# Designing a nanobody against an HPt domain-containing protein

The starting design is a nanobody (VHH) of 115 residues, modelled against a mostly helical stretch of an HPt domain-containing protein from Chryseolinea. The target sequence may represent just one domain of that protein. All structures and outcomes described here are computed predictions, not experimental measurements.

Target sequence: MKTKSNEVVSTITETAPDGSPLFIVLDEKRFLSFTGSNDGVMRATASAFIKHMPTMTQDLADAAWTDDRERVRAQLHKIKSAMGLFASPVFVKTMTVLESNIGALTRMEMVQSTSRIADTISLLREEVRYFLENLKSFVAK

Starting nanobody: QVQLVESGGALVQPGGSLRLSCAASGFTGDPFVMRWYRQAPGKEREWVAGMIILLGIISYEDSVKGRFTISRDDARNTVYLQMNSLKPEDTAVYYCNVVHGEEYWGQGTQVTVSS

Modelled complex:
């Protein structure tokens, strides 16, 4: 029997029927607060995030592939800023720590870290899409 | 302040196994990375395996993948390197490396794989 115990825990505000968090990366209460729960603002902000984040994660991957440490740091900063509207504080902190320490990573560690960030963004995009598709349910609460 | 204490290096036959330990003390909070490096006589120090703590990322140099396993005991702030199917080319001094604000190195432990 093997126990793993080191998962990053997001802020949990909604749960699925089995008791697990409905959102792993998304902090929907944080997003509602930042936008004042304005339907138009929420839809525009979420749609822009969904549309533009693939380009930002590709730019990050390109920077990592070429071992351009300053560009990786700059791209992480941009992604962190975009995530800050949506993501739980624990993921924003993880981005901050990674950004601050990019110079201490081996190239392999940098490539793997940036790939993990792209995976996290992919998950966040799906969570934001789900939230947007069900917006009336979350705002009515 | 920060101390890294390595242990477990030994003489073993090809095909044998060893488990290296690195006990880290003097930290507050979790380190950013914990790693193993090795240096064979006359060669440059090379990265072997690493763990980026906050991201839960574990990675291995190609020549050890599948034979070596890095792991961590969070309660004791100790990192391990389980080395299986050892080969003569694994002969080296193995070093623990930790980044936690600053970069720290252990003293090294000798692994010798010889018949």
């Amino acid at each position: 029997m093997k126990t793993k115990s080191n998962e990053v825990v997001s802020t949990i505000t909604e749960t699925a029927p089995d008791g697990s968090p409905l959102f792993i990366v998304l902090d929907e209460k944080r997003f509602l607060s930042f936008t004042g729960s304005n339907d138009g603002v929420m839809r525009a902000t979420a749609s822009a995030f969904i549309k533009h984040m693939p380009t930002m994660t590709q730019d990050l991957a390109d920077a990592a592939w070429t071992d351009d440490r300053e560009r990786v740091r700059a791209q992480l900063h941009k992604i962190k800023s975009a995530m800050g509207l949506f993501a739980s504080p624990v993921f924003v902190k993880t981005m901050t720590v990674l950004e601050s320490n990019i110079g201490a990573l081996t190239r392999m560690e940098m490539v793997q870290s940036t790939s993990r960030i792209a995976d996290t963004i992919s998950l966040l995009r799906e969570e934001v899409r789900y939230f947007l598709e069900n917006l009336k349910s979350f705002v009515a609460k | 302040q920060v101390q890294l204490v390595e242990s477990g290096g030994a003489l073993v036959q090809p095909g044998g196994s060893l488990r290296l330990s690195c006990a880290a003390s003097g930290f507050t909070g979790d380190p950013f990375v914990m790693r193993w490096y090795r240096q064979a006589p006359g060669k440059e120090r090379e990265w072997v395996a690493g763990m980026i703590i906050l991201l839960g990322i574990i990675s291995y140099e190609d020549s050890v993948k599948g034979r070596f396993t890095i792991s961590r005991d969070d309660a004791r702030n100790t990192v391990y390197l389980q080395m299986n199917s050892l080969k003569p080319e694994d002969t080296a001094v193995y070093y623990c490396n930790v980044v936690h604000g600053e970069e720290y190195w252990g003293q090294g432990t000798q692994v010798t794989v010889s018949s």

Residues are numbered sequentially along each chain, without an antibody numbering scheme. From CDR1, the nanobody places F32 against target V97, L98, N101 and L105, while its R35 reaches target A104 and E109. CDR2 lays I52, L54, L55, I57 and S59 along the target surface between T94 and R116. Framework residue W47 rests on target M108, and V99 of CDR3 meets target A104.

Each round makes one substitution in the template, meaning the best design so far, and is judged against it. At the outset, the template is the starting design.

## Round 1: H100Y

Replacing H100 in CDR3 with tyrosine is expected to leave affinity about the same. Neither the histidine nor the tyrosine makes a steady contact with the target, so the larger ring apparently has no partner to exploit. The template keeps H100.

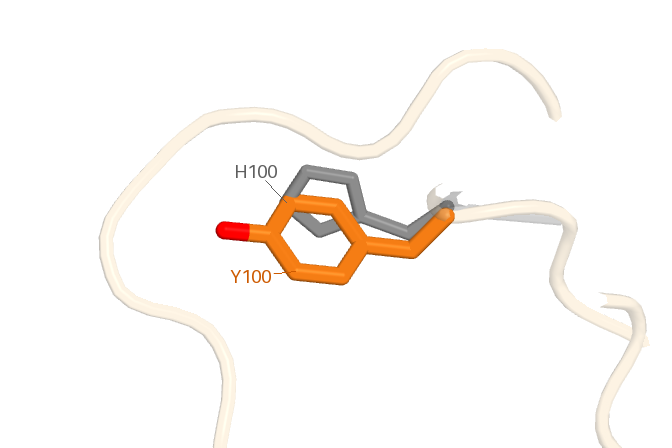
H100Y is shown with no target residue near enough to draw; in the close-ups, the old side chain is gray, the new one orange and target residues blue. Only one of the repeated predictions is pictured each time, with dashes for its possible hydrogen bonds; the text follows the consensus of the predictions, so the two can differ.

## Round 2: R35M

The CDR1 substitution R35M is expected to reduce affinity sharply. In the template, R35 forms a salt bridge with target E109 and a hydrogen bond to the backbone of target A104, near the end of a helix. The variant cannot be placed on the target with confidence. Methionine is long and flexible but has neither a charge nor a side-chain hydrogen-bond donor, which probably explains the loss. R35 stays.

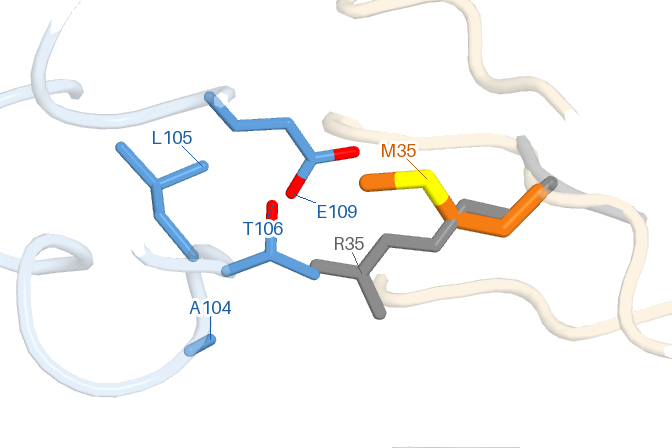
R35M is overlaid on the template's pose beside target A104, L105, T106 and E109.

## Round 3: L55T

Threonine in place of L55, in CDR2, is expected to reduce affinity. The leucine lies against target T94, L98 and S113, and its backbone forms a hydrogen bond to target R116. No reliable binding arrangement emerges for the variant. Threonine is shorter, more polar and branched close to the backbone, so it likely fills this space less well. The substitution is dropped.

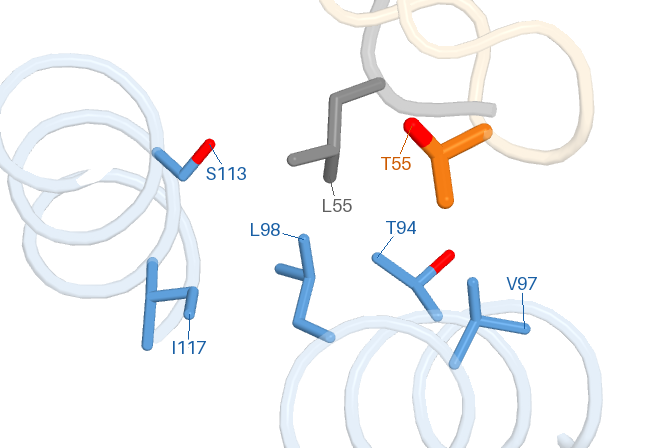
L55T is shown among target T94, V97, L98, S113 and I117.

## Round 4: L55I

L55I is also expected to reduce affinity, and the position of the bound variant is uncertain. Isoleucine matches leucine in size and hydrophobic character, but branches at the beta carbon, as threonine does, rather than one carbon further out. This suggests that the fit against target T94, L98 and S113 depends on shape as well as hydrophobicity. The template retains L55.

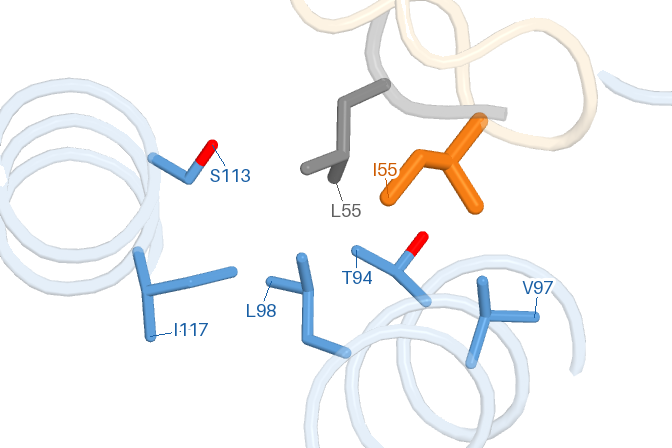
L55I appears with target T94, V97, L98, S113 and I117.

## Round 5: R35N

A large reduction in affinity is expected from R35N, which yields no dependable model of the complex. Asparagine can donate hydrogen bonds, but it is neutral and much shorter than arginine. It cannot replace the salt bridge to target E109 and may fall short of the target A104 backbone. Polarity alone seems insufficient, and R35 remains.

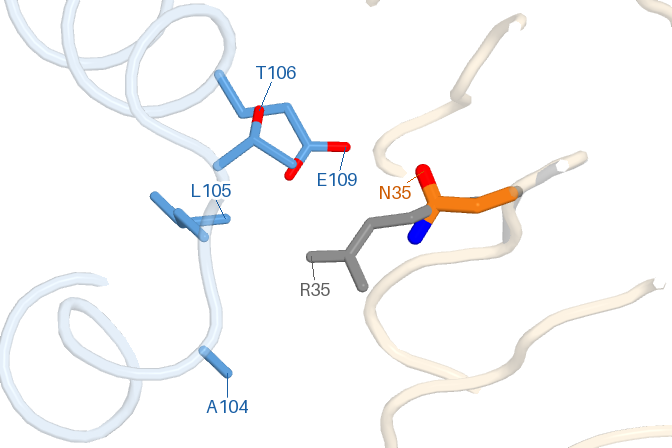
R35N is superimposed on the template's pose, with target A104, L105, T106 and E109.

## Round 6: L55N

Changing L55 to asparagine is expected to reduce affinity greatly, leaving the binding mode unresolved. Asparagine branches at the same carbon as leucine, but would put a polar amide where leucine meets target T94 and L98. Burying an amide without hydrogen-bond partners is costly. Together, the substitutions at position 55 suggest a need for both leucine's shape and its nonpolar surface, and the template is unchanged.

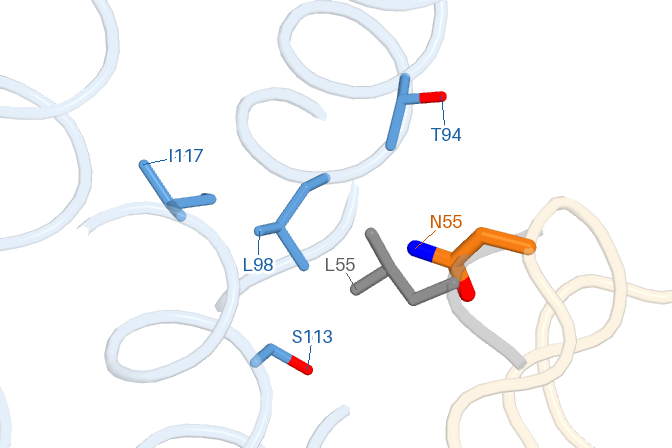
L55N is drawn beside target T94, L98, S113 and I117.

## Round 7: S59K

The CDR2 substitution S59K is expected to reduce affinity markedly. The small serine makes a hydrogen bond to target Q112, whereas the lysine variant has no trustworthy placement. Losing that bond without a compensating contact may contribute, although the cause cannot be read from an uncertain structure. S59 is kept.

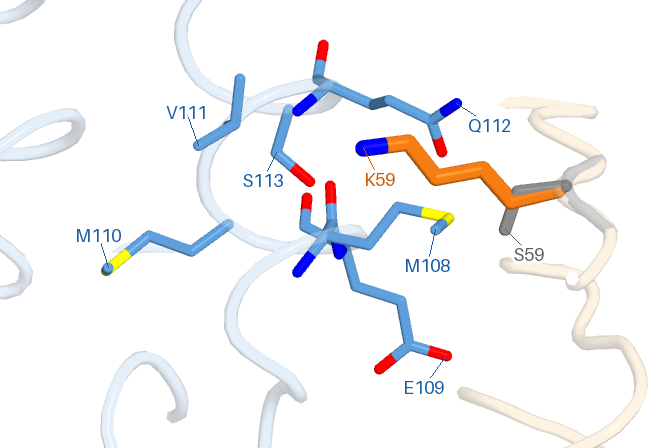
S59K is laid onto the template's pose near target M108, E109, Q112 and S113.

## Round 8: I57L

Little change in affinity is expected when I57 of CDR2 becomes leucine. Both side chains rest against target Q112, S113 and R116, presumably using the hydrocarbon portions of these polar residues. The same pair of isomers that differs at position 55 thus appears interchangeable here. With no advantage to leucine, the template keeps I57.

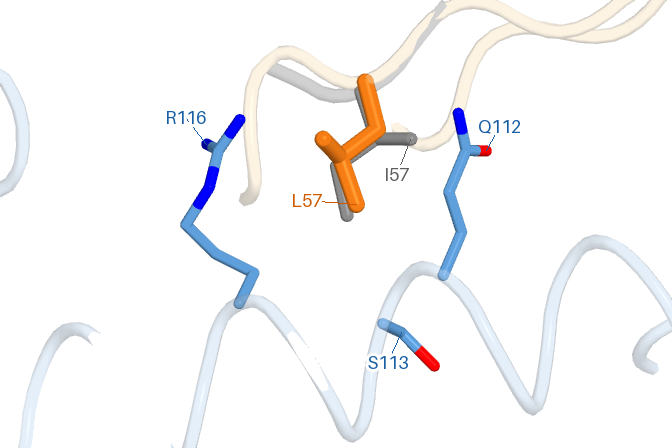
I57L is shown against target Q112, S113 and R116.

## Round 9: R35Y

With R35Y, affinity is expected to fall steeply, and the complex cannot be modelled with confidence. Tyrosine offers length and a hydroxyl donor, but its ring is rigid and uncharged. It seems unable to reproduce arginine's simultaneous hold on target E109 and the target A104 backbone. The substitution is not carried forward.

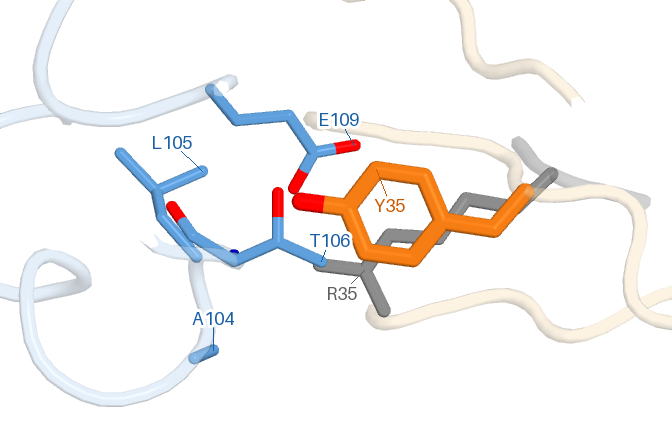
R35Y is overlaid on the template's pose alongside target A104, L105, T106 and E109.

## Round 10: S59R

S59R is expected to leave affinity roughly unchanged. The serine's hydrogen bond to target Q112 gives way to arginine lying along target M108 and Q112. Elsewhere, nanobody W47 loses its contact with target M108, V33 gains one with target E109, and the G101 backbone gains a hydrogen bond to target N101.

These gains and losses may simply balance. Because arginine is tolerated, length or positive charge alone cannot explain the lysine result; arginine's flat guanidinium group may sit better on this surface. The template retains S59.

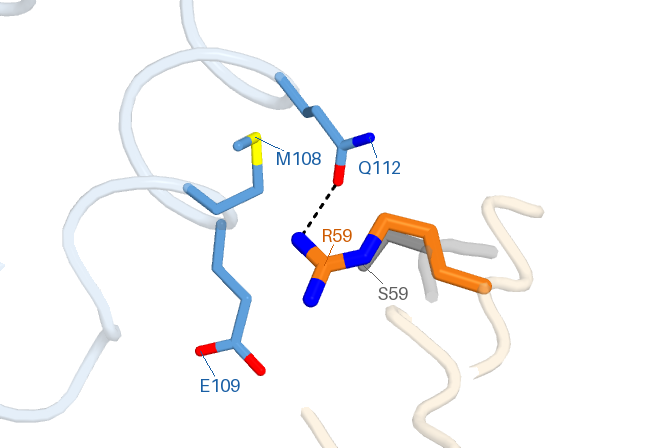
S59R appears beside target M108, E109 and Q112.

## Round 11: I52F

Phenylalanine at position 52 in CDR2 is expected to reduce affinity. I52 fits against target L105 and E109, but the variant settles into no convincing arrangement. Since phenylalanine is also hydrophobic, the likelier difficulty is fitting a broad, flat ring where a compact aliphatic side chain sits. I52 stays.

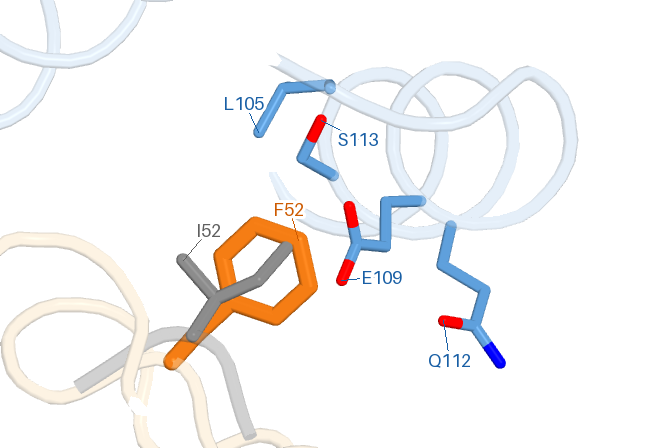
I52F is shown with target L105, E109, Q112 and S113.

## Round 12: F32D

The CDR1 substitution F32D is expected to reduce affinity severely. The phenylalanine ring covers a largely nonpolar patch formed by target V97, L98, N101 and L105, and the variant's placement is unreliable. Aspartate removes the ring and brings a negative charge to a surface poorly suited to solvate it. Either change could be responsible, and the template keeps F32.

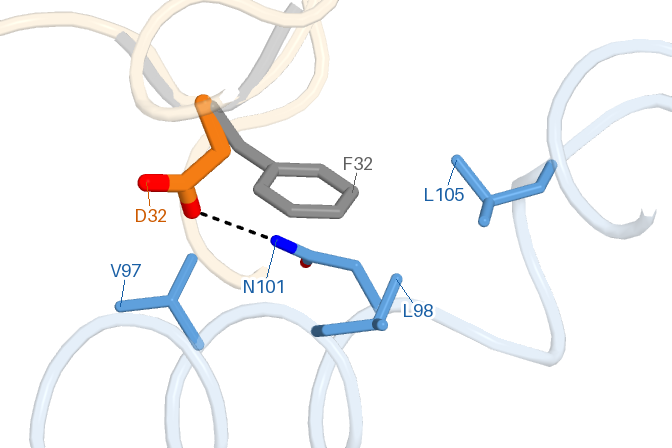
F32D is drawn with target V97, L98, N101 and L105.

## Round 13: I52H

I52H is expected to reduce affinity substantially, with no well-defined complex. Like phenylalanine, histidine would put a flat ring where isoleucine meets target L105 and E109. It is also polar, which may explain why it fares worse than phenylalanine next to the target's leucine. Isoleucine remains in the template.

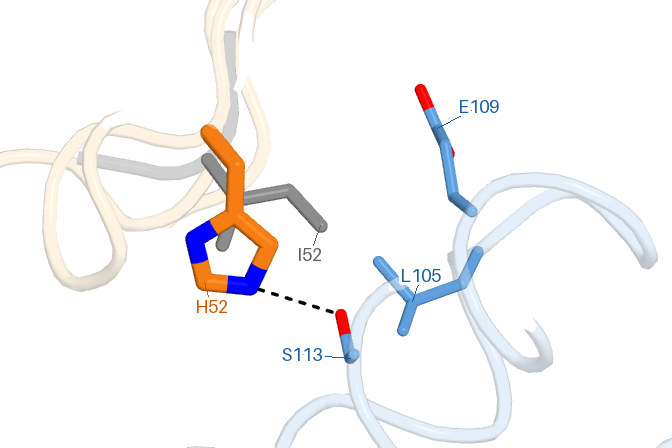
I52H appears near target L105, E109 and S113.

## Round 14: E102R

Reversing a charge in CDR3 with E102R is expected to enhance affinity. Neither side chain contacts the target steadily. Elsewhere, nanobody V33 comes against target E109, and the backbone of nanobody G101, next to the substitution, forms a hydrogen bond to target N101.

The effect is probably indirect, perhaps through loop conformation or longer-range electrostatics. Both new contacts also appear with S59R, without a net benefit, so they may not be the whole explanation. The E102R variant becomes the template.

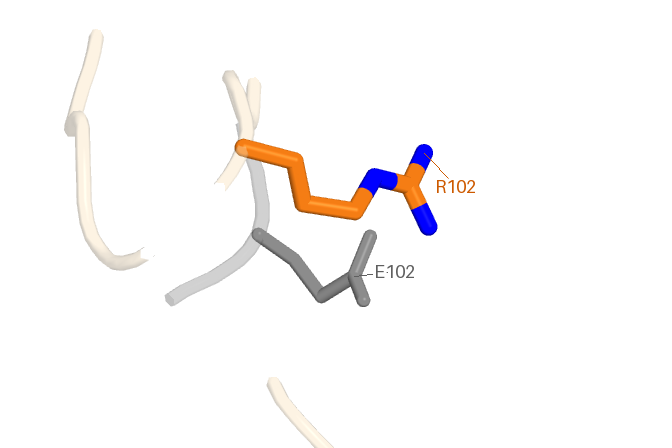
E102R is shown with no target residue close enough to be drawn.

## Round 15: P31I

Added to the new template, P31I in CDR1 is expected to enhance affinity further. Position 31 has no steady target contact as proline or as isoleucine, but neighbouring D30 gains a salt bridge with target K93. Proline restricts the backbone, and removing it may let the loop turn D30 toward that lysine. The template now carries both P31I and E102R.

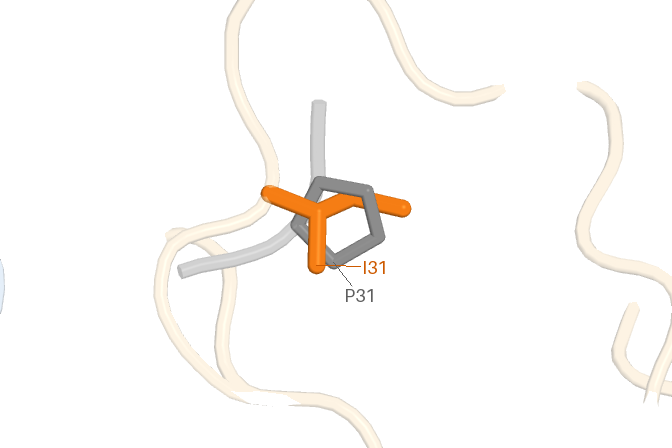
P31I is pictured with no target residue within drawing range.

## Round 16: R35I

R35I is expected to reduce affinity drastically, and the variant cannot be positioned reliably. Isoleucine's hydrocarbon side chain can supply neither the salt bridge to target E109 nor the hydrogen bond to the target A104 backbone. The updated template evidently depends on R35 too, and the arginine is kept.

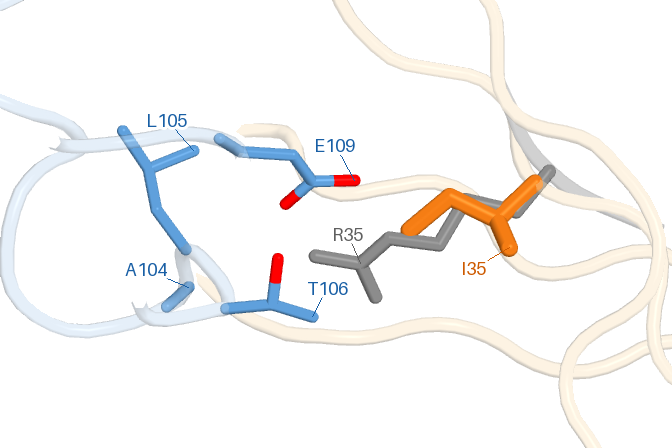
R35I is superimposed on the template's pose beside target A104, L105, T106 and E109.

## Round 17: I53S

Affinity is expected to stay much the same with I53S in CDR2. Neither residue holds a steady contact with the target. Nearby, nanobody L55 gains a packing contact with target R116, while L54 loses one with target T94, suggesting a small readjustment of the loop. The template keeps I53.

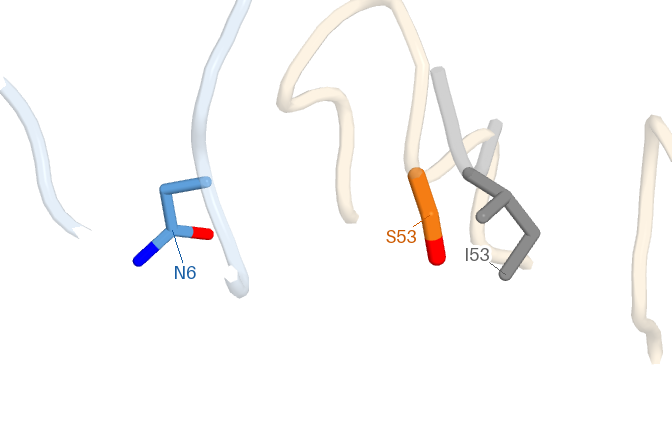
I53S is shown with target N6.

## The final design

The best design is the starting nanobody with P31I and E102R. It is expected to have much higher affinity than the starting design, although its modelled interface is only moderately confident.

Final nanobody: QVQLVESGGALVQPGGSLRLSCAASGFTGDIFVMRWYRQAPGKEREWVAGMIILLGIISYEDSVKGRFTISRDDARNTVYLQMNSLKPEDTAVYYCNVVHGREYWGQGTQVTVSS

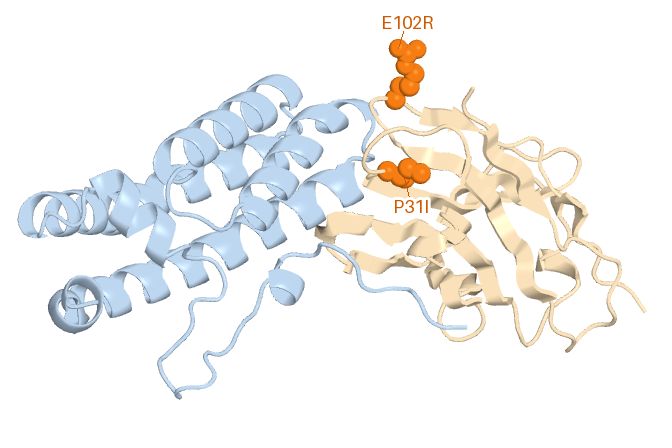
The final complex shows the target in pale blue and the nanobody in pale orange, with the side chains changed from the start as orange spheres.

## What this target wants from a binder

The predictions favor a nonpolar contact surface secured by well-placed polar groups. Nanobody position 35 calls for arginine, linking target E109 to the target A104 backbone; every neutral replacement tried is heavily penalized. Position 32 favors an aromatic ring over aspartate on the patch around target V97, L98 and L105. Position 55 favors leucine beside target T94 and S113, and position 52 favors compact isoleucine over a ring near target E109.

Other positions look more flexible. Nanobody position 57 accepts isoleucine or leucine, and position 59 accepts serine or arginine, though not lysine. The substitutions tried at positions 53 and 100 make little difference.

The predicted gains come from I31 and R102, which make no steady target contact themselves but accompany new bonds from their neighbours: D30 to target K93, and the G101 backbone to target N101. Overall, the predictions favor adjusting such loop positions while avoiding a neutral residue at 35, an acid at 32, a ring at 52, and polar or beta-branched side chains at 55.